Reading the interface of a minibinder against HRI1

The target is protein HRI1 from Leotiomycetes: MPAPAPVPVLSFEQGQPISNVSVSLDAIVLHSWRDNSNFGMMDPDYPYFGMELQICCWKSASSSNHILARYTGAKLKKDALYQLSGRFFVDTSKEGGKSYLHIDEAVRFQGPGTIRSFRKPQFLLVGDVVQVLDRGLVMRWVTRDPYRRGMVYEQTAVVGLEKQLTEKEALRYEGELCCVEGRMDGLDHRNDWIATGVKLC

The starting design is an 84-residue helical minibinder: SSEKILYYIFIGLILKVFSAQGEVLSKKEQRKLTKIAEKRARKRLKKLKKEGKIDKLTDEEKDKHGMEVAEKVMKEFRRRRRRR

Folding the sequences together gives this model.
Amino acid sequence: MPAPAPVPVLSFEQGQPISNVSVSLDAIVLHSWRDNSNFGMMDPDYPYFGMELQICCWKSASSSNHILARYTGAKLKKDALYQLSGRFFVDTSKEGGKSYLHIDEAVRFQGPGTIRSFRKPQFLLVGDVVQVLDRGLVMRWVTRDPYRRGMVYEQTAVVGLEKQLTEKEALRYEGELCCVEGRMDGLDHRNDWIATGVKLC
Amino acid sequence: SSEKILYYIFIGLILKVFSAQGEVLSKKEQRKLTKIAEKRARKRLKKLKKEGKIDKLTDEEKDKHGMEVAEKVMKEFRRRRRRR
Repeated sequence: MPAPAPVPVLSFEQGQPISNVSVSLDAIVLHSWRDNSNFGMMDPDYPYFGMELQICCWKSASSSNHILARYTGAKLKKDALYQLSGRFFVDTSKEGGKSYLHIDEAVRFQGPGTIRSFRKPQFLLVGDVVQVLDRGLVMRWVTRDPYRRGMVYEQTAVVGLEKQLTEKEALRYEGELCCVEGRMDGLDHRNDWIATGVKLC
Repeated sequence: SSEKILYYIFIGLILKVFSAQGEVLSKKEQRKLTKIAEKRARKRLKKLKKEGKIDKLTDEEKDKHGMEVAEKVMKEFRRRRRRR
């Protein structure tokens, strides 16, 4: 009875397309392990590796430049630099929330941990523009947990636009399903991701 | 820049705190809430910039500042809703 919070956008679960934050990024593998927990959706004949990644362009004194990741391919090597692409989530089912990447593809750079410069992660997101801010958007979407059947995550982000919208544009986009793209500047202390130069597609 | 990043962190915190309250708002009310949030977030950031703290906040200090701004936004928004 108290479950129906006033969050009507959760209707994404009913007949709405699943939306993901598609990302392309460079990262160093800090730690990896064989995940022995069964999330119920994993193919038991094809185990995956959990890992902690460092996104060096998000330089921080805290662990905010680290994310968790999973990959069903070959074990990635510790301290090696990879170009990764995949789907980015914030797992809100646990206290504290955790950001993670489901890796779809991994390509190793030559040499262990050799770094000259890092690009910021690039992302593409399709979601509802809940509110148009002075120079930003409040985005909301629903994504499905790839491992826990029936689990969905309501995702939100407040993103900063590269250019301010005109009043006409703001009226056009507010309340609409839109595609946005940009670069991720980092994670905040609550593991929400931040982007400040986003464009509407 | 760090200031832009903090701005969006504060806006995000404010809106999440409000959403957790469970109040249902019309579109018009939601726009008013957002305008108050943006104004107060800018005010706090201007203060922090004058104090030279923008690049020096710990994660705990960011949360504290954001939550303090959220409380002021909530109080101002509720006061405006209750006018008679």

The site is a patch of strands bordered by loops. The binder's first helix lies across target Val158, Val159, Gly160, Ile194 and Thr196. Its second helix runs along target Gln131, Leu133 and Asp134, and its third meets the loop carrying target His189 and Arg190. All structures and binding effects here are computed rather than measured, so they may be mistaken.

The first step makes two changes in the second helix, K27R and T34A, and predicted affinity is higher. Binder Thr34 hydrogen-bonds to target Gln131 and rests against Leu133, whereas alanine simply packs against Gln131. Binder Arg27 only grazes target Glu174 and Gly175, where lysine makes no lasting contact. These contacts do not readily explain the gain. Both changes are carried forward.

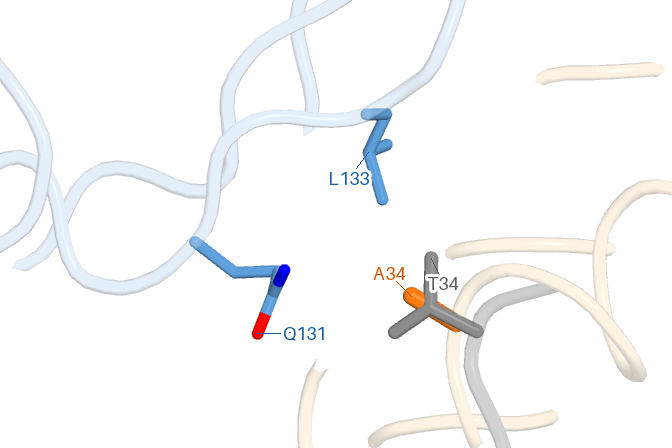
T34A beside target Gln131 and Leu133, with the old side chain gray, the new one orange and target residues blue. Each close-up shows one of several predicted models, with close polar atoms joined by dashes; the discussion ignores those that don't recur across predictions.

With R27L and D59R, the design is predicted to bind far worse. No reliable pose emerges, so any explanation is an inference. Binder Asp59 sits against target His189, and an arginine there may be repelled by neighbouring Arg190, though the leucine could also contribute. Neither change is kept.

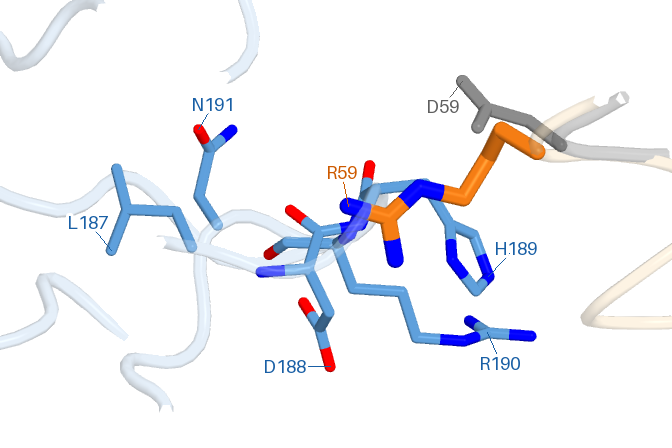
D59R laid onto the earlier pose, near target Asp188, His189 and Arg190.

Next come Y8L and Q30V, and the modelled interaction gets stronger. Binder Leu8 gives up tyrosine's hydrogen bond to the target Arg135 backbone, but keeps the packing on Val159, Gly160 and Thr196 and adds Val158. Binder Val30 settles against target Val130, which glutamine only brushes. The pose shifts, and binder Lys4 and Tyr7 gain hydrogen bonds to the backbones of target Leu161 and Arg135, respectively. Compact nonpolar side chains plausibly seat better on these strands, although the two effects cannot be separated. This becomes the best design so far.

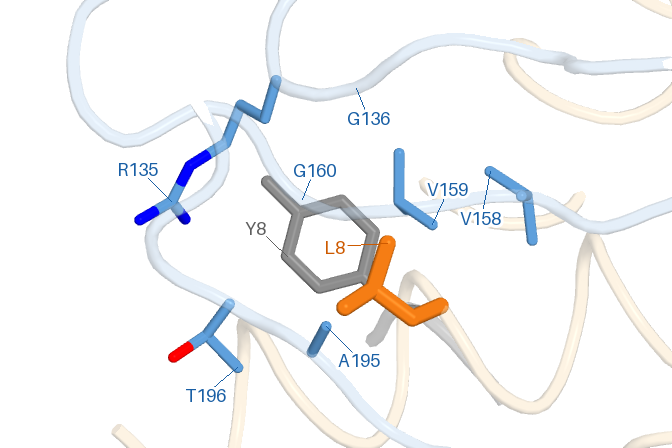
Y8L among target Arg135, Val158, Val159, Gly160 and Thr196.

Pairing L13I with A34Q makes predicted affinity much lower. Locally little looks amiss: binder Ile13 still lies against target Arg190, and binder Gln34 keeps target Gln131 while adding Leu133 and a hydrogen bond to the Val132 backbone. But the pose moves, and binder Tyr7 loses its bond to target Arg135, Ile11 its packing on target Leu133, and Arg27 a salt bridge to target Asp128. Those losses probably outweigh the gains, and the pair is dropped.

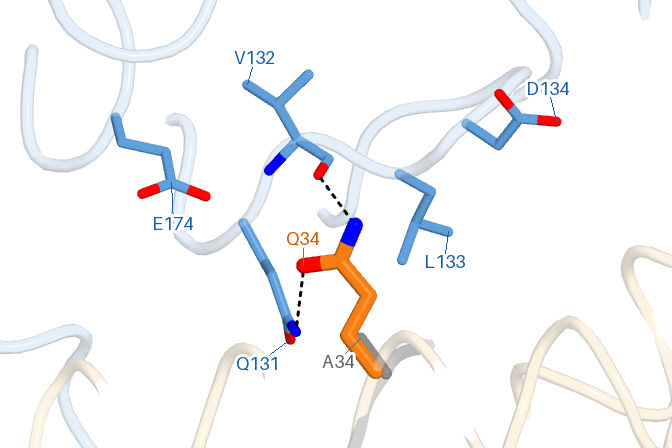
A34Q near target Gln131, Val132 and Leu133, with the old binder laid onto the new pose.

After E38L and D63S, the modelled interaction is far weaker, and the binder cannot be placed with confidence. Binder Glu38 sits close to the like charge of target Asp134, yet it also hydrogen-bonds to that residue's backbone, which a leucine side chain cannot do. Binder Asp63 hydrogen-bonds to target His189 and forms a salt bridge with Arg190, while serine is shorter and uncharged. Either loss could be responsible, and both acids stay.

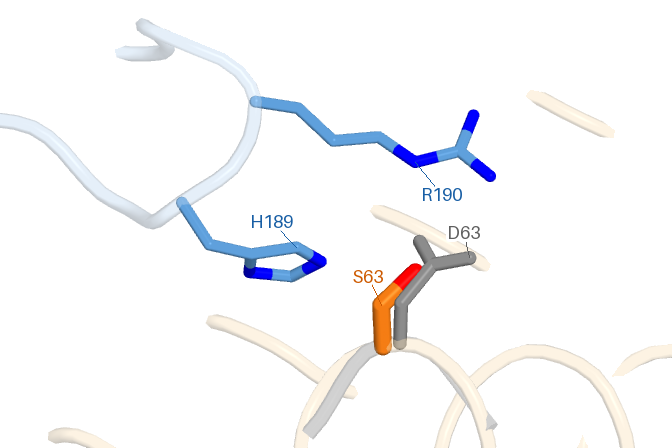
D63S laid onto the earlier pose, beside target His189 and Arg190.

R31Y, made alone, is predicted to bind much worse. Binder Arg31 leans on target Val130, whereas tyrosine hardly reaches Gln131. Binder Val30 also comes off target Val130, and the binder's Tyr7 hydrogen bond and Arg27 salt bridge disappear. The rigid ring seems hard to accommodate without disturbing the interface, and it is not retained.

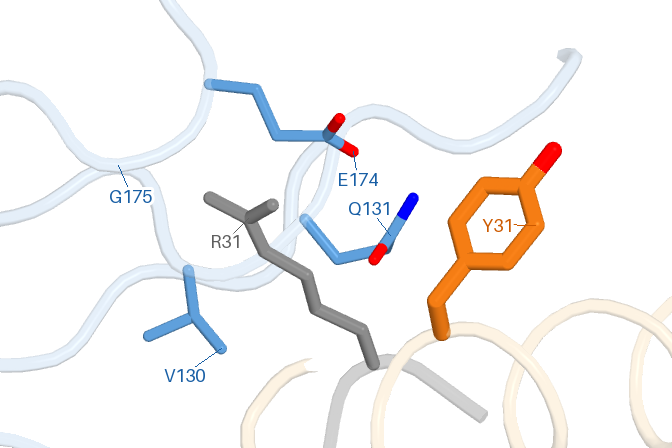
R31Y with target Val130, Gln131, Glu174 and Gly175.

The next step combines V30W and K62Y, and predicted affinity is far lower. Binder Val30 fits against target Val130, while binder Lys62 only skims target His189. Either large ring might crowd its site, but there is no trustworthy pose in which to check. The best design so far stands.

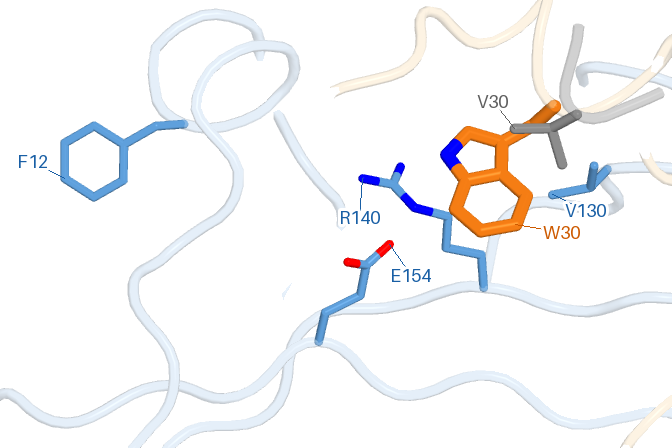
V30W with target Phe12, Val130, Arg140 and Glu154.

With R31G, the design is predicted to bind better. Glycine gives up arginine's packing on target Val130 and makes only faint contact there, while binder Arg27 now packs against that valine. Binder Asp63 loses some contact with target His189. Glycine usually costs helix stability, but here removing the side chain may give the neighbours room to settle. The change is carried forward.

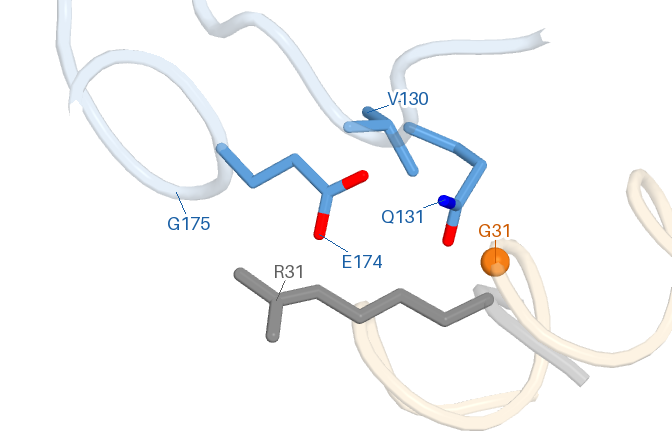
R31G with target Val130, Gln131, Glu174 and Gly175.

K4R and L8F together weaken the modelled interaction. Binder Phe8 keeps leucine's contacts and adds target Gly136. Binder Arg4 keeps lysine's backbone hydrogen bonds and adds one to target Arg135, but this brings like charges together, and binder Tyr7 loses its hold on that same arginine. The exchange may be a poor one, though the ring could share the blame. Both changes are set aside.

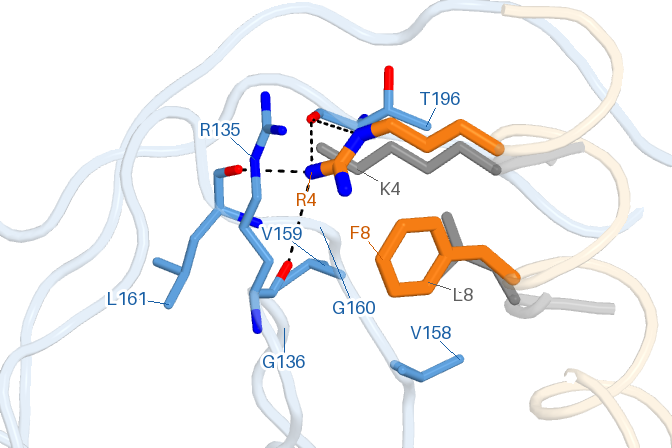
L8F and K4R near target Arg135, Gly136, Gly160, Leu161 and Thr196.

R27G with K32R leaves predicted affinity about the same. Binder Gly27 loses arginine's packing on target Val130, and binder position 32 only brushes target Gln131 with either side chain. This suggests that the Arg27 contact is dispensable, and so is unlikely to be the whole reason for the gain from R31G. The best design so far is unchanged.

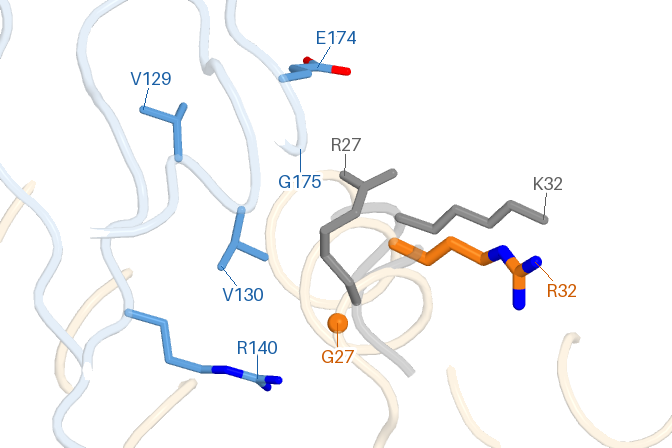
R27G and K32R, with target Val129, Val130, Arg140, Glu174 and Gly175.

The variant carrying L13Q and D63N is predicted to bind far worse. Both original binder residues engage target Arg190, Leu13 by packing and Asp63 by charge. With neutral amides in their place the pose shifts: binder Gln13 lies on target Leu177, Asn63 grazes target Cys201, and Lys4 leaves target Gly160 and Thr196. The grip on the Arg190 loop probably helps hold the whole binder in register. Neither change is adopted.

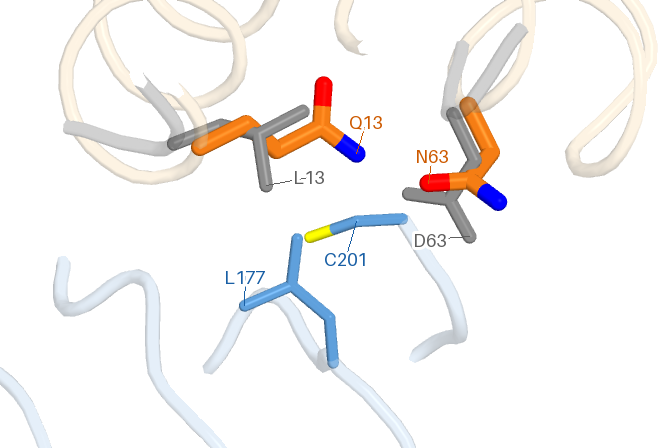
D63N and L13Q near target Leu177 and Cys201, with the old binder laid onto the new pose.

Changing the first helix by I11P and S19M makes the modelled interaction much weaker, with no dependable pose. Binder Ile11 packs against target Leu133 and Val158, while binder Ser19 has no regular partner. Proline is the likelier culprit, since it removes a branched nonpolar side chain and tends to break helices, but it is not tested alone. The pair is discarded.

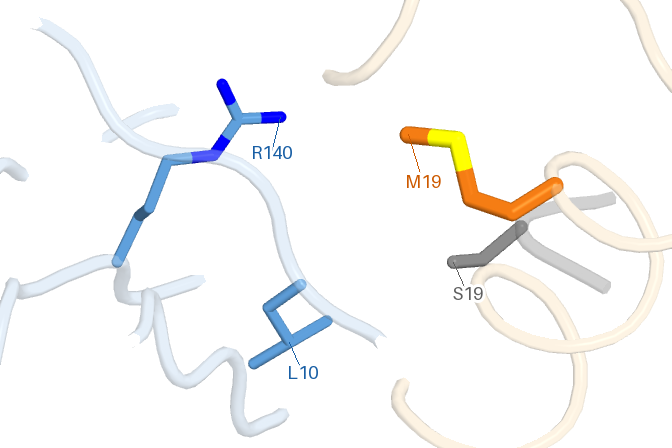
S19M laid onto the earlier pose, near target Leu10 and Arg140.

For L8Y with I9M, predicted affinity is much lower. Binder Tyr8 recovers its bond to the target Arg135 backbone, and binder Met9 adds target His189 to isoleucine's contact with Asp188. However, binder Lys4 loses its packing on target Gly160 and its bonds to Leu161 and Thr196. This mirrors the Y8L step and suggests that tyrosine here keeps Lys4 from seating. Binder Leu8 and Ile9 remain.

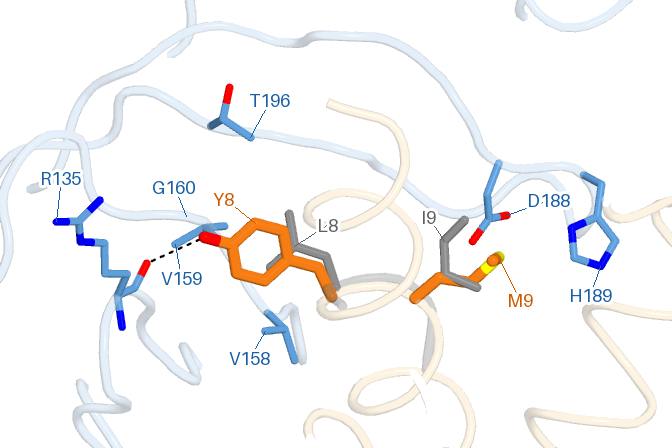
L8Y and I9M among target Arg135, Val158, Gly160, Asp188, His189 and Thr196.

L8K and L13M give a design predicted to bind far worse. Binder Met13 rests on target Arg190 as leucine does. Binder Lys8 finds a salt bridge to target Asp185 and hydrogen bonds to Ala195 and Thr196, but abandons Val158 and Val159, and binder Lys4 again loses its backbone bonds. The new polar contacts apparently cannot make up for this, and neither change is kept.

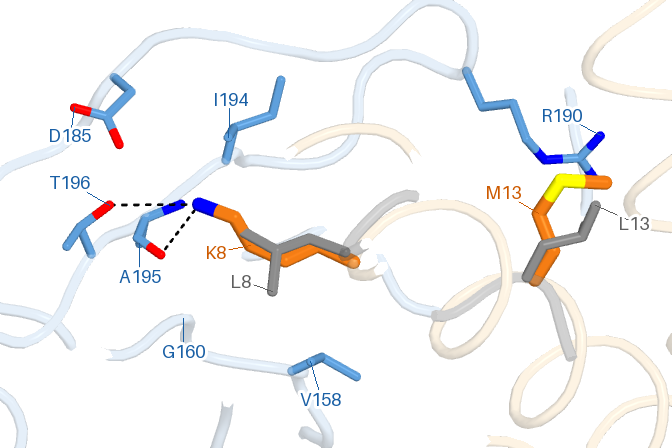
L8K and L13M with target Val158, Asp185, Arg190, Ala195 and Thr196.

With G31T alone, the modelled interaction gets weaker. Threonine hydrogen-bonds to the backbone of target Val130, which glycine scarcely touches, but binder Arg27 loses its packing there. Since arginine and tyrosine also fare less well than glycine, space seems to matter more here than an extra contact. Glycine stays.

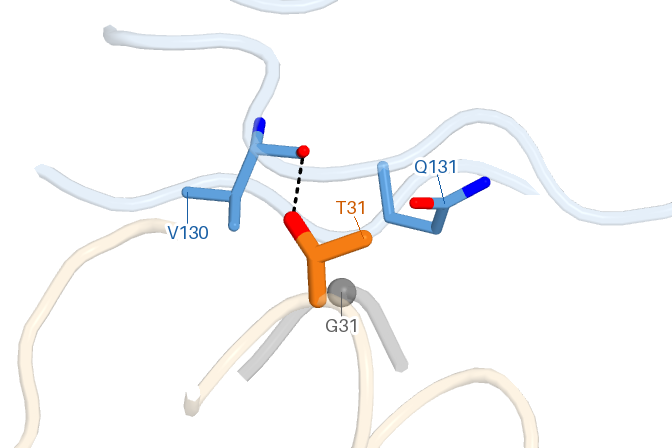
G31T beside target Val130 and Gln131.

The best design overall is the one reached with R31G. It carries Y8L, K27R, Q30V, R31G and T34A, has a confidently modelled interface, and is predicted to bind far better than the start.

Its sequence is: SSEKILYLIFIGLILKVFSAQGEVLSRKEVGKLAKIAEKRARKRLKKLKKEGKIDKLTDEEKDKHGMEVAEKVMKEFRRRRRRR

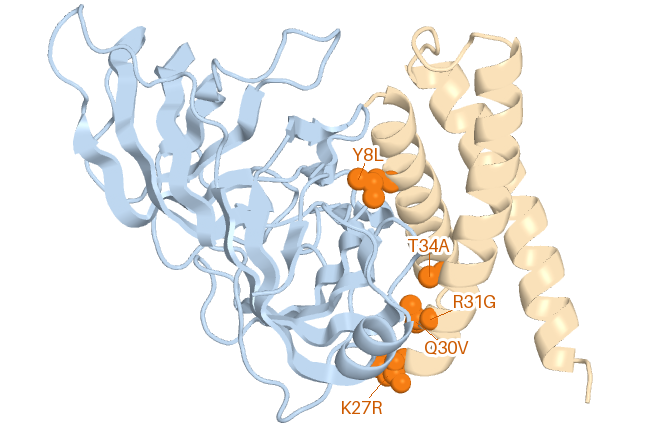
The final complex, with the target pale blue, the binder pale orange and side chains that differ from the start as orange spheres.

On this target, the predictions favor an unbroken first helix with aliphatic side chains on the strands: binder Leu8 over target Val158 to Gly160, and binder Ile11 against target Leu133 and Val158. Beside them, binder Lys4 and Tyr7 supply hydrogen bonds to the target backbone. Facing target Val130 and Gln131, they favor small residues, namely binder Val30, Gly31 and Ala34, though only the glycine is tested in isolation. At the loops, they favor keeping binder Glu38 and Arg42 on target Asp134, and binder Asp59, Asp63 and Leu13 around target His189 and Arg190, with the caution that the evidence comes from paired changes or contacts alone. They disfavor aromatic bulk at binder positions 30 and 31, a ring or a charge at 8, proline at 11, and new local contacts that come at the expense of the backbone bonds made by Lys4 and Tyr7.